Student: The target is a bacterial VapC toxin family PIN domain ribonuclease: MIVLDTHTLLWWIDASAPLPVKATKIIKQAIQKKSLYISAMSFWEIAMLHKKGRLALSLEIHTWVEKVLLLPSLHIIDPTPSILINSLQLQGLSPDPADRIIVATALKLGFPLVTKDQAITSSGVVKTIWD

The starting binder is a 93-residue minibinder: SNKYKKLLKILENRGKNALKFIKAFKDVDKAAVLLPIENMKAYLKKILKKIEEDEEDDEDDDEEDPELKKKIAKKAKALLIRLDKLEAEAKNQ

In silico complex, binder last:
């Protein structure tokens, strides 16, 4: 059981960047067990990057999201009040709200976060998987 | 020329990585590979359209660009053919 950060989700769904062997194996296992999770905050982050011109999507954004939501192996976790409050109490993370909410989601579920982000990994706040 | 050399390298790396990724997930979940295939095809079609539009706007900058644009178009078209085959295999499995 794993949580993806936003960039890992994009790299999988858009086939847009390489995933290392370890991340690929764990994502493949999670798909097979229907135990792949993301925060709904990742959709906000994607929309923000797209609006700013920092992310090109292959489809119109609402269509792209609709297709992602149809994936049977993917579970979307809404930011509950407790997740939101807990995200602000995390020590040693950047102030970026998206990162904090995604990490708080992984902690609430008790699952590792699949991320290349060195700031999250070096913080030690959550167990991370990459290479 | 530098612009198109970078684009060619990006296309080669993304193409290789996408094919490796799609093949690794092919027998796990049909939906898990069909969406990445669709997205990569859309990306390649945007590159082909961009190159076609640039032929008239950028020719003043670098005379070597037509050869690089040809290489990019050839690579993108070859990847599209391979992705079409993988898509058909995933749908029929």
């Amino acid at each position: 059981m794993i949580v993806l950060d936003t960039h890992t989700l994009l790299w999988w769904i858009d086939a847009s960047a390489p995933l290392p062997v370890k991340a690929t194996k764990i994502i493949k296992q999670a798909i097979q067990k229907k135990s792949l999770y993301i925060s709904a905050m990742s959709f906000w982050e994607i929309a923000m990057l797209h609006k700013k011109g920092r992310l090109a999507l292959s489809l119109e954004i609402h269509t792209w999201v609709e297709k992602v939501l149809l994936l049977p192996s993917l579970h979307i976790i809404d930011p509950t009040p407790s997740i939101l409050i807990n995200s602000l109490q995390l020590q040693g993370l950047s102030p970026d709200p998206a990162d904090r909410i995604i990490v708080a989601t992984a902690l609430k579920l008790g699952f590792p976060l699949v991320t290349k982000d060195q700031a999250i990994t070096s913080s030690g706040v959550v167990k991370t998987i990459w290479d | 020329s530098n612009k198109y050399k970078k684009l060619l390298k990006i296309l080669e790396n993304r193409g290789k990585n996408a094919l490796k990724f799609i093949k690794a997930f092919k027998d796990v979940d049909k939906a898990a590979v069909l969406l990445p295939i669709e997205n990569m095809k859309a990306y390649l079609k945007k590159i082909l359209k961009k190159i076609e539009e640039d032929e008239e706007d950028d020719e003043d900058d670098d005379e070597e660009d037509p050869e690089l644009k040809k290489k990019i178009a050839k690579k993108a078209k070859a990847l599209l053919i391979r992705l079409d085959k993988l898509e058909a295999e995933a749908k029929n499995q």

Where do they meet?

Tutor: Two binder helices and their connecting loop cover a target surface including Trp12, Ile13, Ile27, Ile31, Trp64 and Val68, with polar Asp14, Lys28, Ser58 and Lys67 alongside. All structures and verdicts on binding here are computed, not measured. Mutations are always in the binder, and each variant is compared with the incumbent, the best design so far.

Student: Leu35 in helix 2 packs against target Ile13, Lys67 and Val68, and Glu38 forms a salt bridge with Lys67. What about Leu35 to Arg with Glu38 to Asn?

Tutor: The variant is predicted to bind worse, with no reliable placement on the target. Plausibly, arginine suits that greasy patch poorly and crowds Lys67 with like charge.

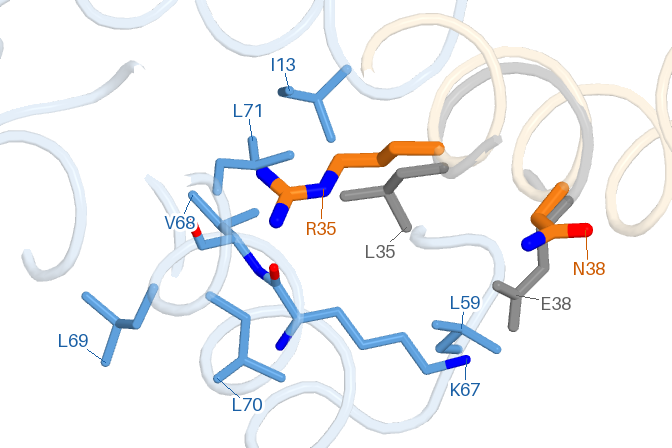
Leu35 to Arg and Glu38 to Asn, overlaid on the earlier pose near target Ile13, Lys67 and Val68, with old side chains gray, new ones orange and target residues blue. Throughout, dashed lines are the polar contacts of just the one model drawn; some don't hold up in repeat predictions, and the text doesn't count them.

Student: In helix 2, Ala32's backbone hydrogen-bonds to target Trp12, and Asn39 hydrogen-bonds to Ile13, Asp14 and Ser58. Suppose Ala32 goes to Val and Asn39 to Phe?

Tutor: That is predicted to improve binding greatly, giving a new incumbent. Val32 meets target Ile31, while Phe39 nestles among Ile13, Leu59, Trp64, Lys67 and Val68. Burying a ring there probably outweighs the lost hydrogen bonds, though the mutations share the credit.

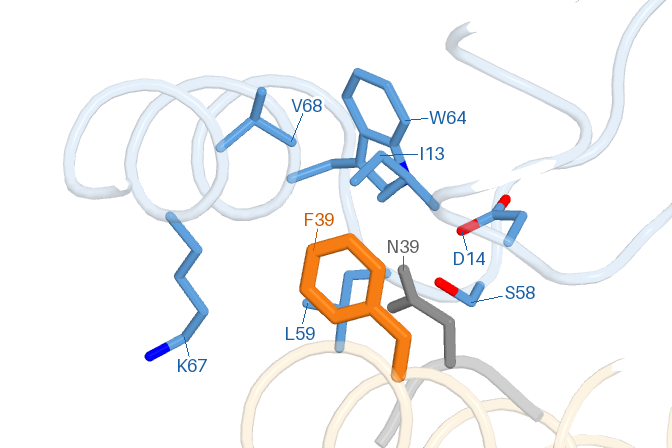
Asn39 to Phe among target Ile13, Leu59, Trp64 and Val68.

Student: Phe25 in helix 1 contacts target Trp12, Thr24, Ile27, Lys28 and Ile31; loop residue Asp29 grazes Pro72. What if both become Tyr?

Tutor: It is predicted to bind far worse, and no dependable pose emerges. A buried hydroxyl at 25 or extra bulk in the loop could be responsible.

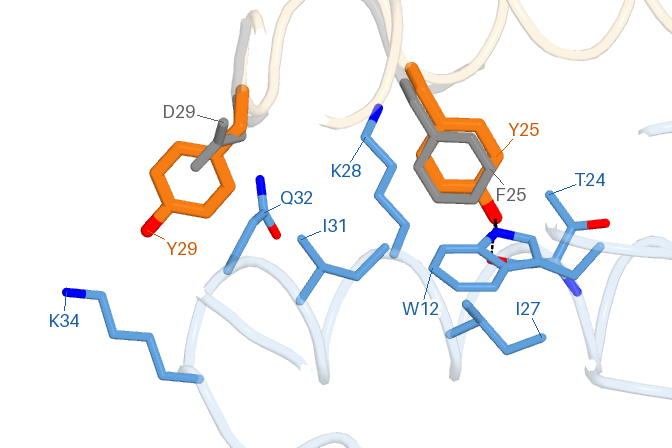
Phe25 to Tyr and Asp29 to Tyr near target Trp12, Ile27 and Ile31.

Student: And Phe25 to Met with Val28 to Thr? That loop valine rests on target Lys28, Ile31 and Gln32.

Tutor: The pair is predicted to be tolerated, so the incumbent stays. Met25 keeps target Thr24, Ile27 and Lys28, and Thr28 keeps Lys28 and Gln32. Both lose Ile31, but their broadly similar sizes may preserve enough packing.

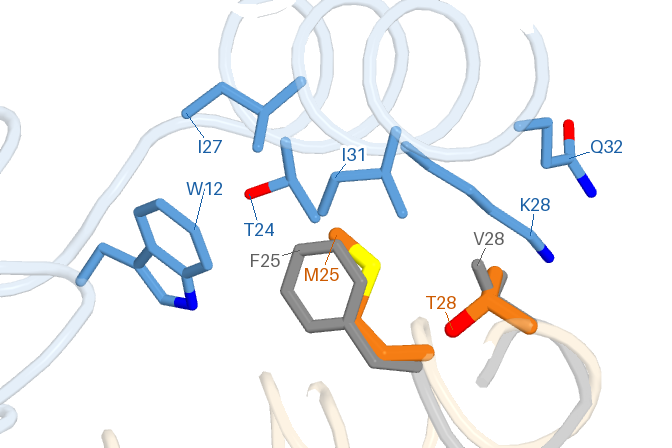
Phe25 to Met and Val28 to Thr beside target Ile27, Lys28 and Gln32.

Student: What about Phe39 to Ala, in the pocket by target Trp64, with Tyr43 to Phe, which only brushes Ser58?

Tutor: Together they are predicted to be severely damaging. Phe43 still just brushes target Ser58, while Ala39 hardly reaches the pocket walls. The vacated space is the likely cost.

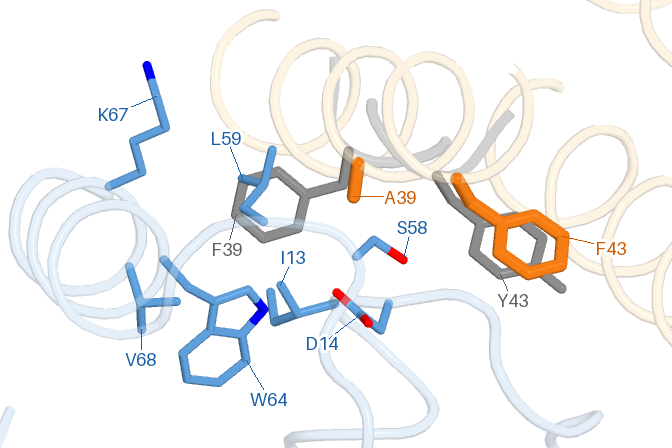
Phe39 to Ala and Tyr43 to Phe near target Ser58, Leu59 and Trp64.

Student: How about Phe39 to Leu in that pocket, plus Phe25 to Arg, on the patch around target Ile27?

Tutor: This is predicted to impair binding sharply. Arg25 scarcely contacts even target Trp12. Leu39 reaches Ile13, Asp14, Leu59 and Trp64, with a backbone hydrogen bond to Ser58, but misses Lys67 and Val68. Weakening both hydrophobic contacts at once may be too much.

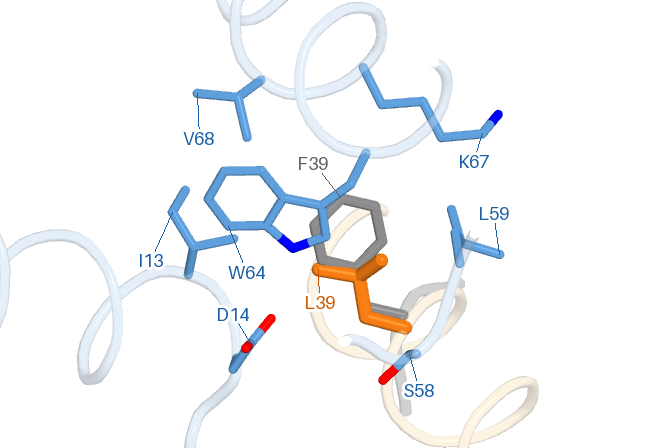
Phe39 to Leu near target Ile13, Leu59 and Trp64.

Student: Next, Phe25 to Asp on that same patch, with Glu38 to Trp, replacing the partner of target Lys67?

Tutor: Binding is predicted to stay about level, and the incumbent holds. Asp25 only skims target Lys25 and Lys28, and Trp38 finds no lasting partner. The binder shifts, however, bringing its Phe21 onto target Thr24 and Ile27, which may compensate.

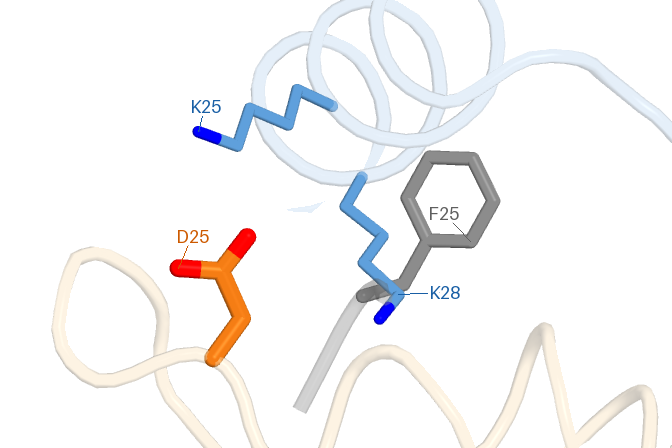
Phe25 to Asp near target Lys25 and Lys28, with the old binder overlaid on the new pose.

Student: What of Asp29 to Leu, at the fringe of target Pro72, with Phe39 to Trp, in the Trp64 pocket?

Tutor: The variant is predicted to bind much worse, and its placement is uncertain. Tryptophan may overfill the pocket, or the loop may need its aspartate.

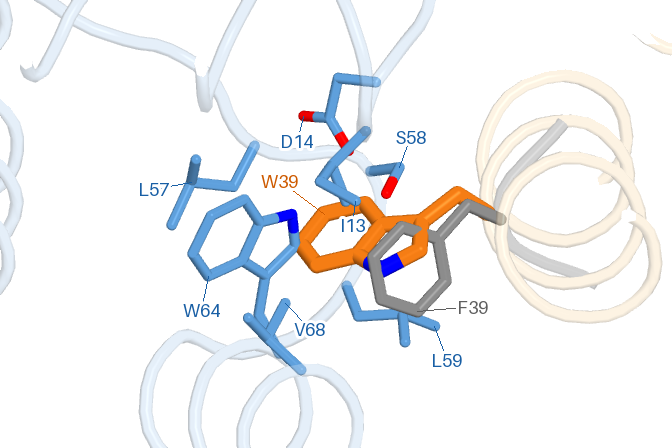
Phe39 to Trp, overlaid on the earlier pose near target Ile13, Leu59 and Trp64.

Student: Lys46 in helix 2 hydrogen-bonds to the backbone of target Leu57. What about Lys46 to Gly, with Phe25 to Leu on the Ile27 patch?

Tutor: That is predicted to be heavily damaging. Leu25 retains target Trp12, Lys28 and Ile31, while Gly46 makes no stable contact. Since position 25 can accept other changes, I suspect the lost hydrogen bond or glycine loosening the helix.

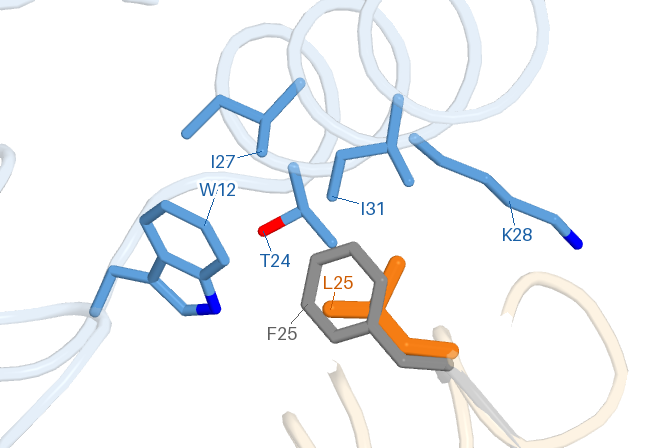
Phe25 to Leu beside target Trp12, Lys28 and Ile31.

Student: Ala24 in helix 1 makes a backbone hydrogen bond to target Lys28, and Pro36 in helix 2 now barely reaches Ile13. What about Ala24 to Val with Pro36 to Ile?

Tutor: This variant is predicted to bind far better and becomes the incumbent. Val24 packs against target Thr24, and Ile36 against Ile13. Binder Asp29 also gains a hydrogen bond to target Ser73, and binder Ala31 settles on Pro72. Added nonpolar contact and a helix freed of proline could both contribute.

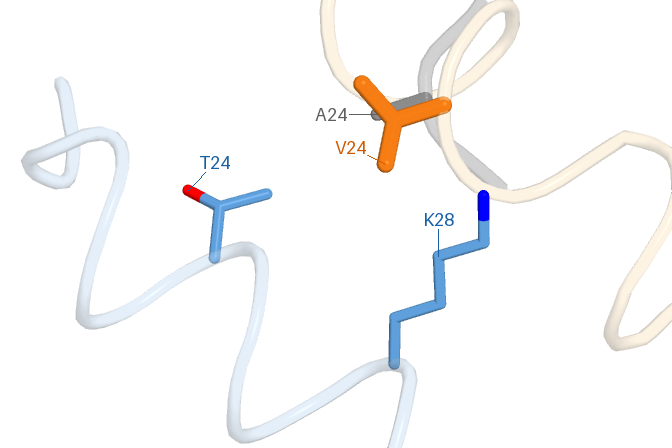
Ala24 to Val beside target Thr24 and Lys28.

Student: What about Tyr43 to Phe, just grazing target Ser58, with Lys70 to Ala in helix 3, which has no regular target contact?

Tutor: They are predicted to be tolerated, without displacing the incumbent. Neither new residue engages the target further. This suggests Phe39 to Ala caused the earlier loss when paired with Tyr43 to Phe.

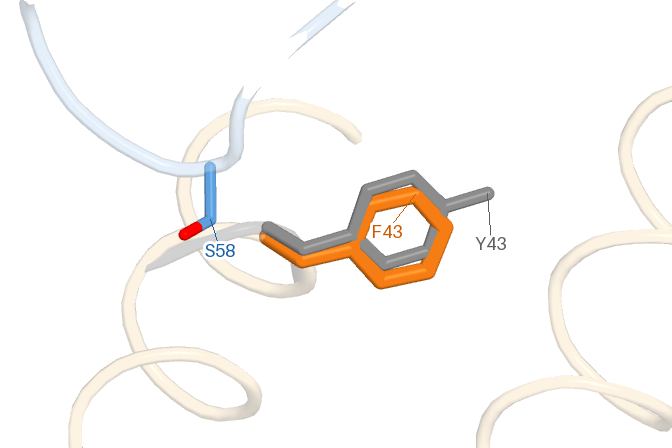
Tyr43 to Phe near target Ser58.

Student: In the loop, Val28 touches target Lys28 and Ile31, while Asp29 touches Ile31 and hydrogen-bonds to Ser73. And Val28 to Phe with Asp29 to Trp?

Tutor: Those are predicted to impair binding severely, leaving no convincing pose. Two large rings probably crowd the loop, and the aspartate's hydrogen bond is forfeited.

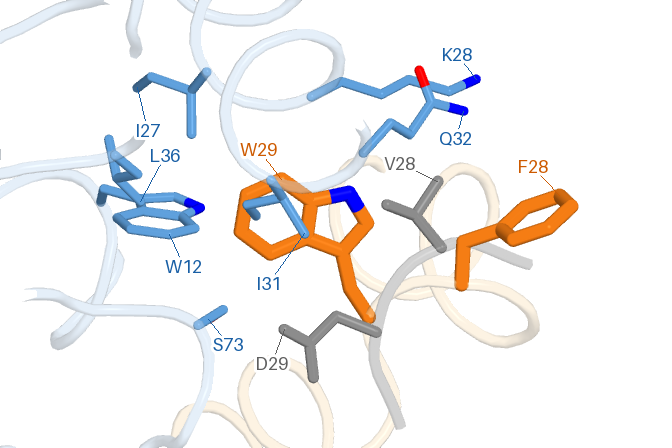
Val28 to Phe and Asp29 to Trp, overlaid on the earlier pose near target Lys28, Ile31 and Ser73.

Student: Ala18 in helix 1 lightly touches target Ala15, and Glu38 pairs with Lys67. What if both become Lys?

Tutor: The variant is predicted to bind far worse, again without a trustworthy pose. Tryptophan was tolerated at 38, so repulsion from target Lys67, or crowding at 18, seems likelier than the missing salt bridge alone.

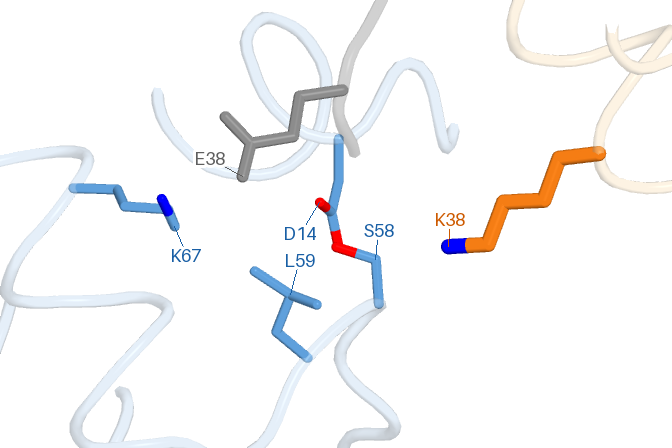
Glu38 to Lys, overlaid on the earlier pose near target Lys67.

Student: In helix 2, Ala31 rests on target Pro72, and Ala42 on Ser58 and Leu59. How do Ala31 to Gln and Ala42 to Gly fare?

Tutor: Little change in binding is predicted, so neither is kept. Gln31 still meets target Pro72. Gly42 loosens its contacts, perhaps offset by binder Lys46 leaning on target Ser58.

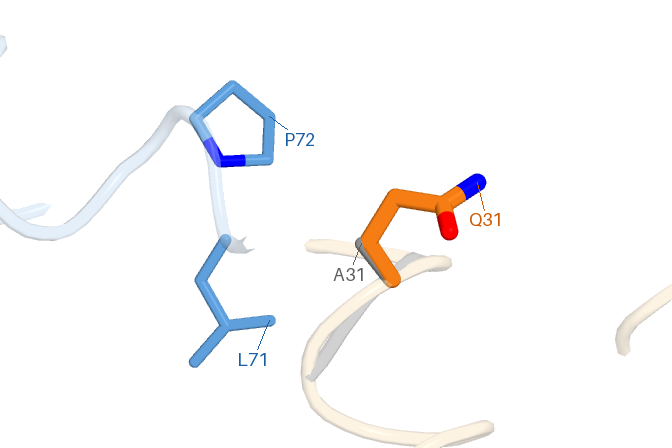
Ala31 to Gln near target Leu71 and Pro72.

Student: What about Val24 to Glu, against target Thr24, with Glu59 to Val, in a loop making no steady contact?

Tutor: Both together are predicted to be tolerated; the incumbent remains. Glu24 keeps target Thr24 and adds a salt bridge to Lys28, while Val59 stays unengaged. An exposed salt bridge often gains little because water competes.

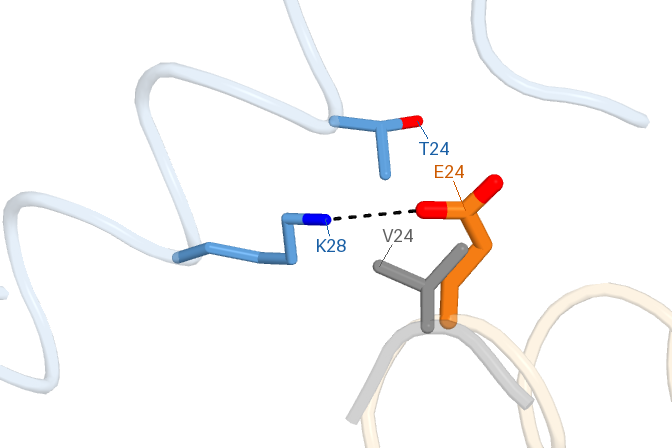
Val24 to Glu beside target Thr24 and Lys28.

Student: Phe21 in helix 1 lies on target Trp12, Ala15 and Leu19. Suppose Phe21 goes to Asn, again with Val24 to Glu beside Thr24?

Tutor: It is predicted to bind about equally well and is not adopted. Asn21 hydrogen-bonds to target Trp12's backbone, binder Lys20 to target Leu19's backbone, and Glu24 again pairs with Lys28. These polar contacts may replace the ring's packing.

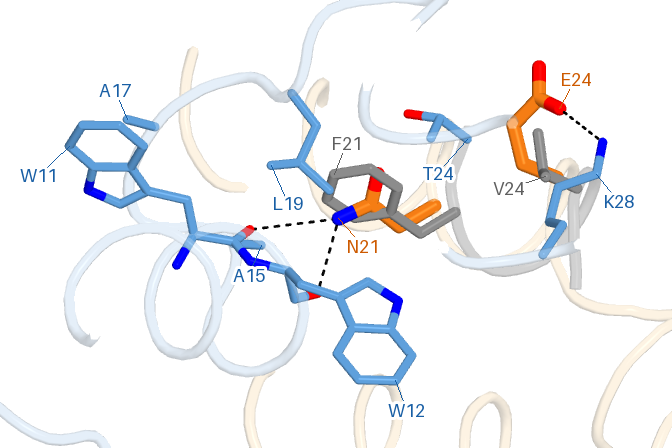
Phe21 to Asn and Val24 to Glu near target Trp12, Leu19 and Lys28.

Student: Which design is best overall?

Tutor: The one carrying Ala24 to Val, Ala32 to Val, Pro36 to Ile and Asn39 to Phe. It is predicted to bind far better than the start, with a confidently modelled interface: SNKYKKLLKILENRGKNALKFIKVFKDVDKAVVLLIIEFMKAYLKKILKKIEEDEEDDEDDDEEDPELKKKIAKKAKALLIRLDKLEAEAKNQ

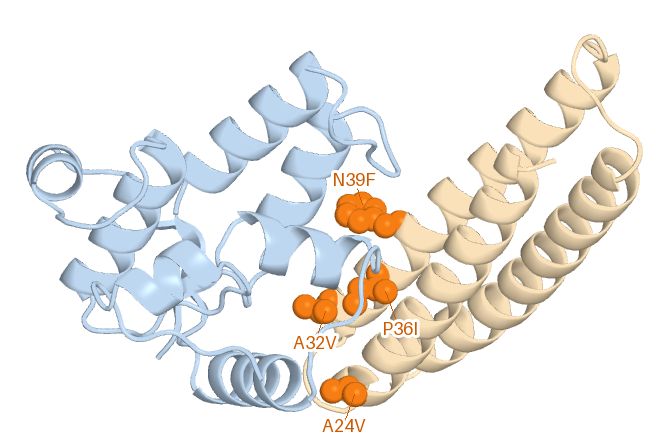
The final complex, with the target pale blue, the binder pale orange and side chains differing from the start as orange spheres.

Student: So what does this target want?

Tutor: The predictions favor a hydrophobic face on binder helix 2: Phe39 in the pocket of target Ile13, Leu59, Trp64 and Val68, flanked by Leu35, Ile36 and Val32. In helix 1, Val24 meets target Thr24 and Phe25 covers the Ile27 patch, though positions 21, 24 and 25 allow some alternatives. At the edges, the predictions favor keeping Asp29 for target Ser73 and Lys46 for the Leu57 and Ser58 backbone. They disfavor shrinking or enlarging Phe39, bulky hydrophobic residues at 29, and positive charge at 35 or 38 near target Lys67. Because mutations came in pairs, each single-position preference remains an inference.